Researcher: What surface of Clostridium shikimate kinase does this nanobody cover?

Modeller: A mostly helical patch with an adjoining loop, where tyrosines and small nonpolar side chains lie among charged ones. All structures and outcomes here are computed predictions, untested by experiment.

Researcher: The target sequence is: MKLLETNIVLIGMPGCGKTTIGKKLSEKIGVKFCDVDEYIVNYTKKSIGELFLKGEDYFRRIEREAIKELSKEYPQIIATGGGVVKDSRNINELKKNGTIIFINRPLENILSDINIKERPLLKEKPEKLYDIYKERYKLYKGYCNKEIINKNLYNCIDDICNYIKI

The starting nanobody, numbered sequentially along its chain, is: QVQLQESGGGLVQAGDSLRLSCTTSGSLSSFPTMGWFRQAPGEEREFGASIFRSGTTDYADSVKGRFTISRDNAKNTVYLQMNSLKAEDTAVYYCAASRRLVYDEADEYDYWGQGTQVTVSS

Predicted complex (target, then binder):
């Protein structure tokens, strides 16, 4: 088992399991875990919702700066927000010191998850998830170094470890 | 305590250039954001320019293309290069620092310098 030398960056749809997978992977490998949205909240002292009140462009500007700060530190596991792929500059920064893994959780599994109410955009219009998928799937696929299917958490974590040879 | 000291202000003619400096008493790298604001007589303090620790900059529309903010971490100094100055650029210029990842609102900055006067005559 080798020591991790770079970041492992998780991208994917809202509800695909990035945070849960990231925390479990962090425990298994013994490296720090960071959620980009939590970092933003800590370093702006505003919730994500409050930041979006100033506009999505404002939030995306802050998100890009947070990613620049986070990507300088390694090794760690980084879970990203679902919209990080909307700006290729985020991907370029994350790749400097990291490997990007697309966590692909089947949409039907995401929709069946009781945690839908933790996603404000999906709370009233679950069909919004299909629109986001249509908009972003090719970005996730095109930007990642590896796509890993998340139908089972344990298998997903093992697949990640096998890919990064830990 | 954090202290910010501006310098480089003065009287110039329209079309001239001027460079302001802001020296911090502590490490510049400890601040995610540094900024320059300005206040004309009888007006509110307004955003001019900001620079993140990453080097990324933002500018008010009124100065974009004419002003350049930069930083030198080794000297703990932030600069504002002001080119093609206009009479409406006449103001007291304030350096500001924030411990937050923010950029364009004065109330989000925690520390302020005393200001340096820039006067642009026609």
């Amino acid at each position: 088992m080798k020591l991790l030398e770079t970041n492992i960056v998780l991208i994917g749809m809202p509800g695909c399991g990035k945070t849960t997978i990231g925390k479990k992977l962090s425990e298994k490998i013994g490296v720090k875990f960071c959620d980009v949205d939590e970092y933003i909240v800590n370093y702006t002292k505003k919730s994500i919702g409050e930041l979006f009140l100033k506009g999505e462009d404002y939030f995306r500007r802050i998100e890009r700066e947070a990613i620049k700060e986070l990507s300088k530190e390694y090794p760690q596991i980084i879970a990203t927000g679902g919209g990080v792929v909307k700006d290729s500059r985020n991907i370029n920064e994350l790749k400097k010191n990291g490997t990007i893994i697309f966590i692909n959780r089947p949409l039907e599994n995401i929709l069946s998850d009781i945690n839908i109410k933790e996603r404000p955009l999906l709370k009233e219009k679950p069909e919004k998830l299909y629109d986001i998928y249509k908009e972003r799937y090719k970005l996730y696929k095109g930007y990642c170094n590896k796509e890993i299917i998340n139908k089972n958490l344990y298998n997903c974590i093992d697949d990640i470890c096998n890919y990064i040879k830990i | 305590q954090v202290q910010l000291q501006e310098s480089g202000g003065g009287l110039v003619q329209a079309g001239d250039s001027l460079r302001l400096s802001c020296t911090t008493s502590g490490s510049l790298s400890s601040f995610p954001t540094m900024g320059w604001f300005r206040q004309a007589p009888g007006e509110e303090r307004e955003f001019g320019a900001s620079i993140f620790r990453s080097g990324t900059t933002d500018y008010a529309d009124s100065v974009k293309g004419r002003f350049t903010i930069s930083r030198d971490n080794a000297k703990n100094t932030v600069y504002l290069q002001m080119n093609s100055l206009k009479a409406e650029d006449t103001a007291v210029y304030y350096c500001a620092a924030s411990r937050r990842l923010v950029y364009d609102e004065a109330d989000e900055y925690d520390y302020w310098g005393q200001g340096t006067q820039v006067t642009v005559s026609s």

Modeller: Its CDR2 faces the target's Arg61, Glu65, Lys68 and Glu69, while CDR3 reaches from Tyr43 to Lys46 and Lys54. Each trial is compared with the baseline, the best design so far, and only improvements carry forward.

Researcher: What do L101W and E108W do in CDR3?

Modeller: Predicted binding is reduced. The binder's Leu101 originally rests against the target's Tyr43, Glu65 and Ala66, with a backbone hydrogen bond to Tyr43, while Glu108 forms a salt bridge with target Lys46. The variant cannot be placed reliably, so added bulk and lost charge are only possible causes.

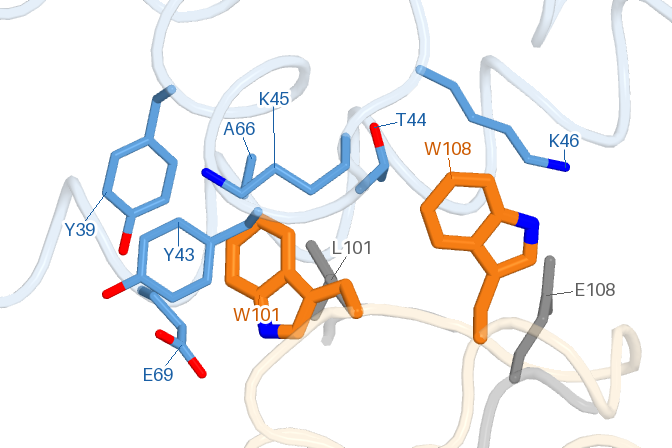
L101W and E108W near target Tyr43, Lys46 and Ala66, with old side chains gray, new ones orange and target residues blue. Here and below, any dashes link polar atoms that lie close in one sampled model; a bond that most other predictions lack is treated as absent in the text.

Researcher: And L101F alone?

Modeller: It is a poorer predicted binder, with an uncertain position on the target. Phenylalanine keeps leucine's hydrophobic character, but its rigid ring may fit poorly beside target Tyr43 in this design.

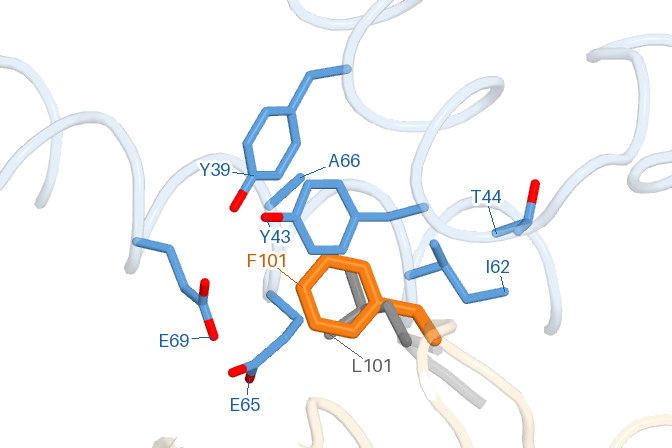
L101F with target Tyr43, Glu65 and Ala66.

Researcher: What about D58E in CDR2 with V102T in CDR3?

Modeller: The modelled interface improves, and both mutations enter the baseline. The longer Glu58 keeps the salt bridge to target Arg61 and now also lies against that residue. Thr102 grazes target Tyr58, where valine had no steady contact. Either could explain the gain, which comes despite binder Asp104 losing its salt bridge to Lys54.

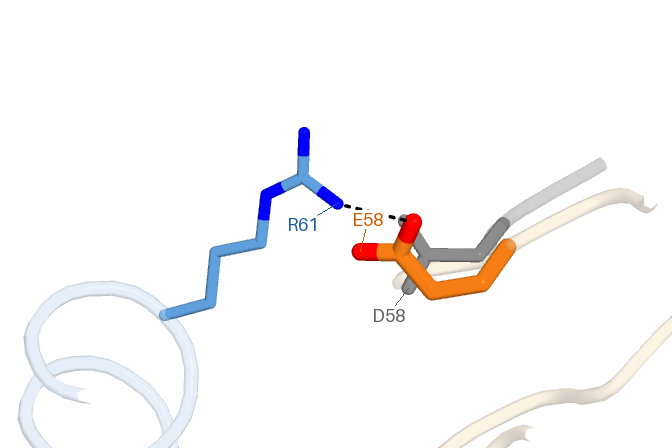
D58E beside target Arg61.

Researcher: How do R99H and Y103G fare in CDR3?

Modeller: The modelled interaction gets much weaker, with no dependable placement. Binder Arg99 only brushes target Tyr43, whereas Tyr103 covers target Tyr58 and Ile62. Glycine removes that aromatic surface and may loosen the loop, though histidine could contribute too.

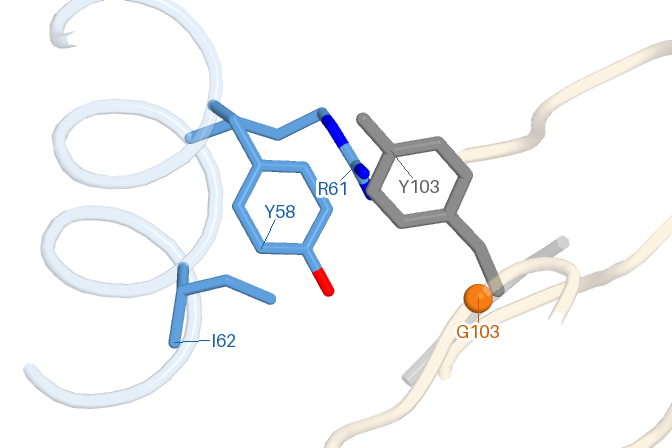
Y103G with target Tyr58, Arg61 and Ile62.

Researcher: S54K in CDR2, together with T102D?

Modeller: The predicted effect is strongly negative. Binder Ser54 hydrogen-bonds to target Glu65 and touches Lys68, so lysine might meet a like charge. Aspartate introduces charge where Thr102 skims target Tyr58. The variant's position is too uncertain to confirm either explanation.

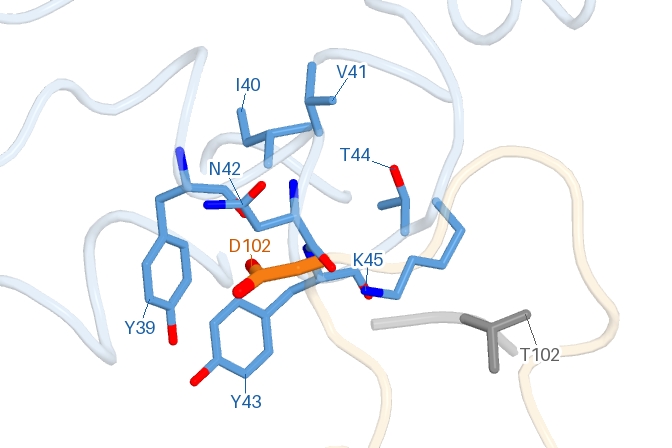
T102D, overlaid on the earlier design's pose, with target residues Tyr39 through Lys45.

Researcher: What happens with S54P and E58K in CDR2?

Modeller: The modelled interface deteriorates sharply, and no clear binding arrangement emerges. Proline lacks the hydroxyl serine offers target Glu65, and lysine reverses the charge paired with target Arg61. Both are plausible penalties.

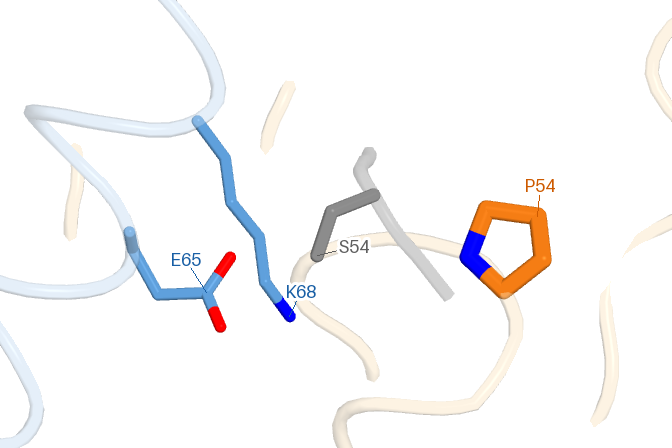
S54P, overlaid on the earlier design's pose, with target Glu65 and Lys68.

Researcher: And F52Y in CDR2 with R100N in CDR3?

Modeller: Predicted binding is greatly reduced. In the baseline, Phe52 leans on target Glu65 and Arg100 on target Tyr43. The shorter asparagine may lose that reach, while tyrosine adds a hydroxyl to accommodate, but the new contacts are unresolved.

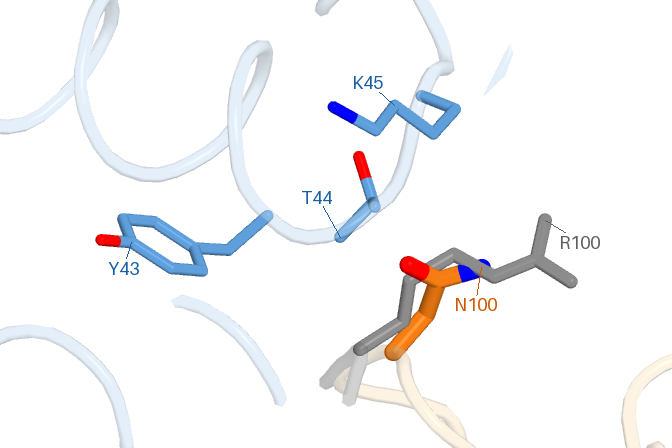
R100N near target Tyr43, Thr44 and Lys45.

Researcher: How about R53K in CDR2 and E108Y?

Modeller: The modelled interaction gets weaker, without a trustworthy placement. Both original residues form salt bridges, Arg53 to target Glu69 and Glu108 to target Lys46. Lysine keeps the positive charge with a different geometry, while tyrosine gives up the negative one.

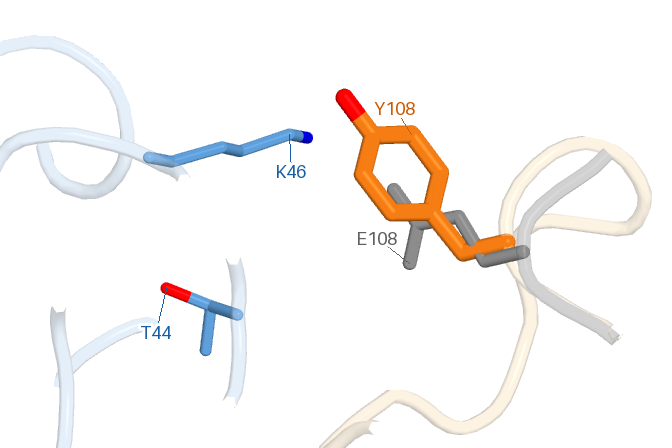
E108Y near target Thr44 and Lys46.

Researcher: What if R53K accompanies E105P in CDR3?

Modeller: That is a far poorer predicted binder, again of uncertain orientation. Baseline Glu105 pairs with target Lys46 and Lys54, and proline removes its charge and constrains the backbone. R53K is never tested alone, so its share remains unknown.

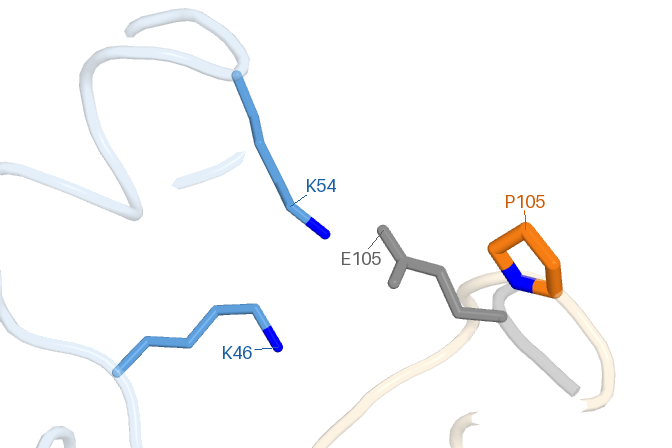
E105P with target Lys46 and Lys54.

Researcher: What comes of F52R with R53Y?

Modeller: Predicted binding is sharply reduced. The binder loses the ring against target Glu65 and the charge paired with Glu69. Moving arginine one position along apparently does not compensate, though the model cannot settle where this variant sits.

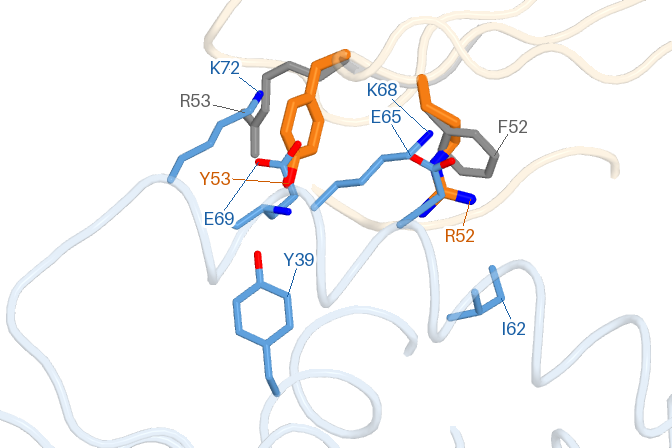
F52R and R53Y, overlaid on the earlier design's pose, near target Glu65, Lys68 and Glu69.

Researcher: T56N in CDR2, combined with L101I?

Modeller: The modelled interface deteriorates badly, leaving the placement in doubt. Binder Thr56 hydrogen-bonds to target Glu65 and Lys68, and Leu101 nestles among target Tyr43, Ile62 and Ala66. The replacements keep polarity and hydrophobicity respectively, so shape may matter at either site.

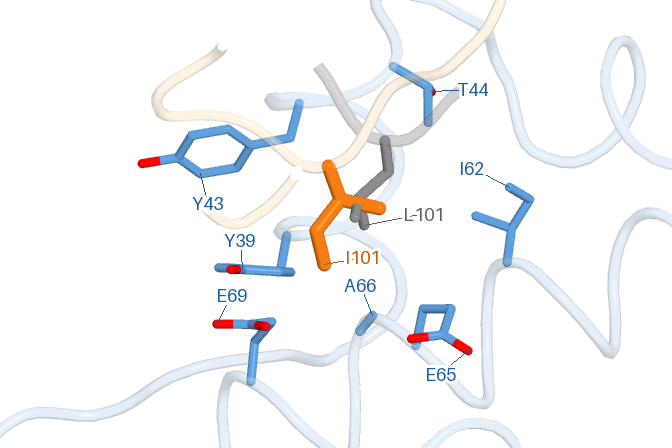
L101I among target Tyr43, Ile62 and Ala66.

Researcher: What does E108D do alone?

Modeller: Predicted binding is greatly improved, and Asp108 joins the baseline. It makes the same salt bridge to target Lys46 as glutamate, so the contacts do not explain the gain. A shorter, less flexible acid might hold that pairing more easily.

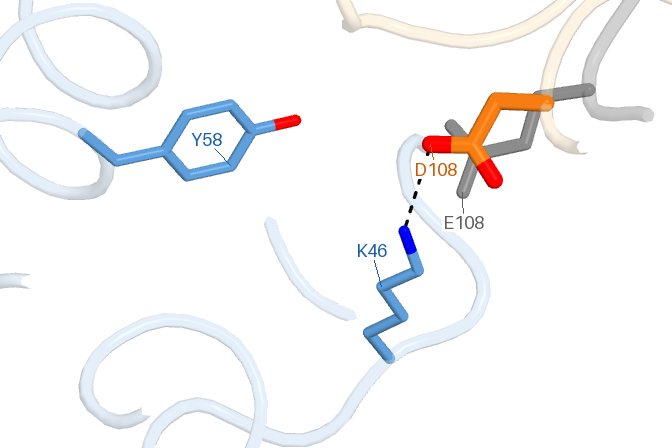
E108D with target Lys46 and Tyr58.

Researcher: And F52Y with S54Y?

Modeller: The predicted effect is negative. Tyr52 still meets target Glu65, while Tyr54 trades serine's hydrogen bond to Glu65 for contact with target Lys68, Glu69 and Lys72. Binder Thr56 also loses its packing against Glu65, and Leu101 against Ile62, suggesting that the added bulk disturbs the fit.

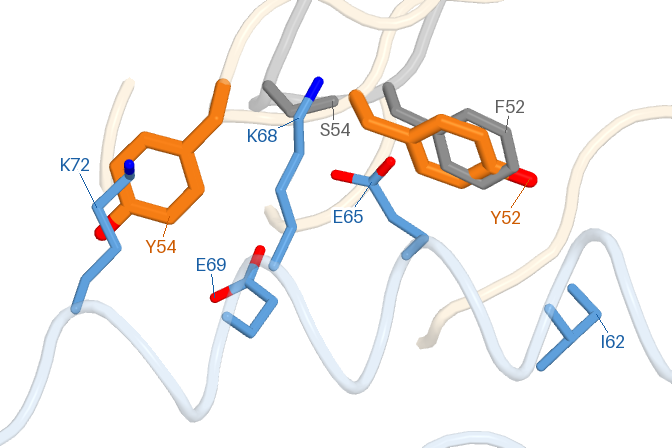
F52Y and S54Y near target Glu65, Lys68, Glu69 and Lys72.

Researcher: How does T56I with L101F fare?

Modeller: The modelled interaction gets far weaker, and the binder has no reliable position. Isoleucine lacks the hydroxyl Thr56 offers target Glu65 and Lys68, a plausible cost, but the ring replacing leucine beside target Tyr43 could also contribute.

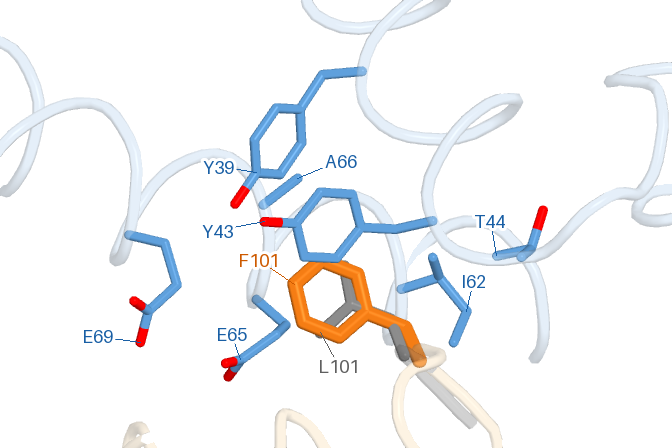
L101F near target Tyr43, Ile62 and Ala66.

Researcher: And P32I in CDR1 with L101F?

Modeller: The modelled interface improves, and both are kept. Ile32 rests on target Tyr43, where proline had no steady contact. Phe101 retains leucine's contacts, including the backbone hydrogen bond, and extends to target Tyr39, Glu65 and Glu69. Since L101F alone reduced predicted binding in the starting design, its effect seems to depend on context. Ile32 may help seat it, but is never tested separately.

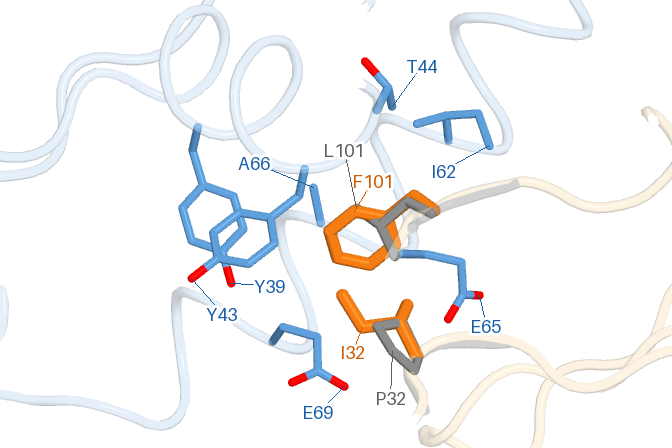
P32I and L101F with target Tyr39, Tyr43, Ile62 and Ala66.

Researcher: Which design is best overall?

Modeller: This last one, carrying P32I, D58E, L101F, V102T and E108D. It is a far better predicted binder than the start, with a confidently modelled interface in which Thr102 hydrogen-bonds to target Tyr58 and Asp104 again pairs with Lys54.

Its sequence is: QVQLQESGGGLVQAGDSLRLSCTTSGSLSSFITMGWFRQAPGEEREFGASIFRSGTTEYADSVKGRFTISRDNAKNTVYLQMNSLKAEDTAVYYCAASRRFTYDEADDYDYWGQGTQVTVSS

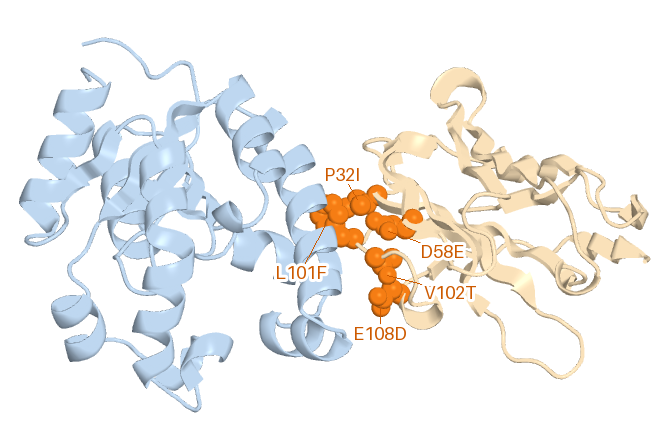
The final complex, with the target pale blue, the binder pale orange and side chains differing from the start as orange spheres.

Researcher: What does this target want from a binder?

Modeller: The predictions favor a hydrophobic center with matched charges around it. Binder Ile32 with Phe101, supported by Arg100, covers target Tyr43, while aromatic Tyr103 covers target Tyr58, Arg61 and Ile62. Acids suit binder positions 104 and 105 opposite Lys54, and 58 opposite Arg61. The clearest single preference is aspartate over glutamate at 108, opposite Lys46. Along the target's Glu65, Lys68 and Glu69, the predictions favor keeping Phe52, Arg53 and the small hydroxyl-bearing Ser54 and Thr56.

They disfavor removing or reversing paired charges, crowding CDR2, stripping the ring from 103 and enlarging 101 in the starting design. Most of these cautions come from paired mutations, so they apply more firmly to the combinations than to any one residue.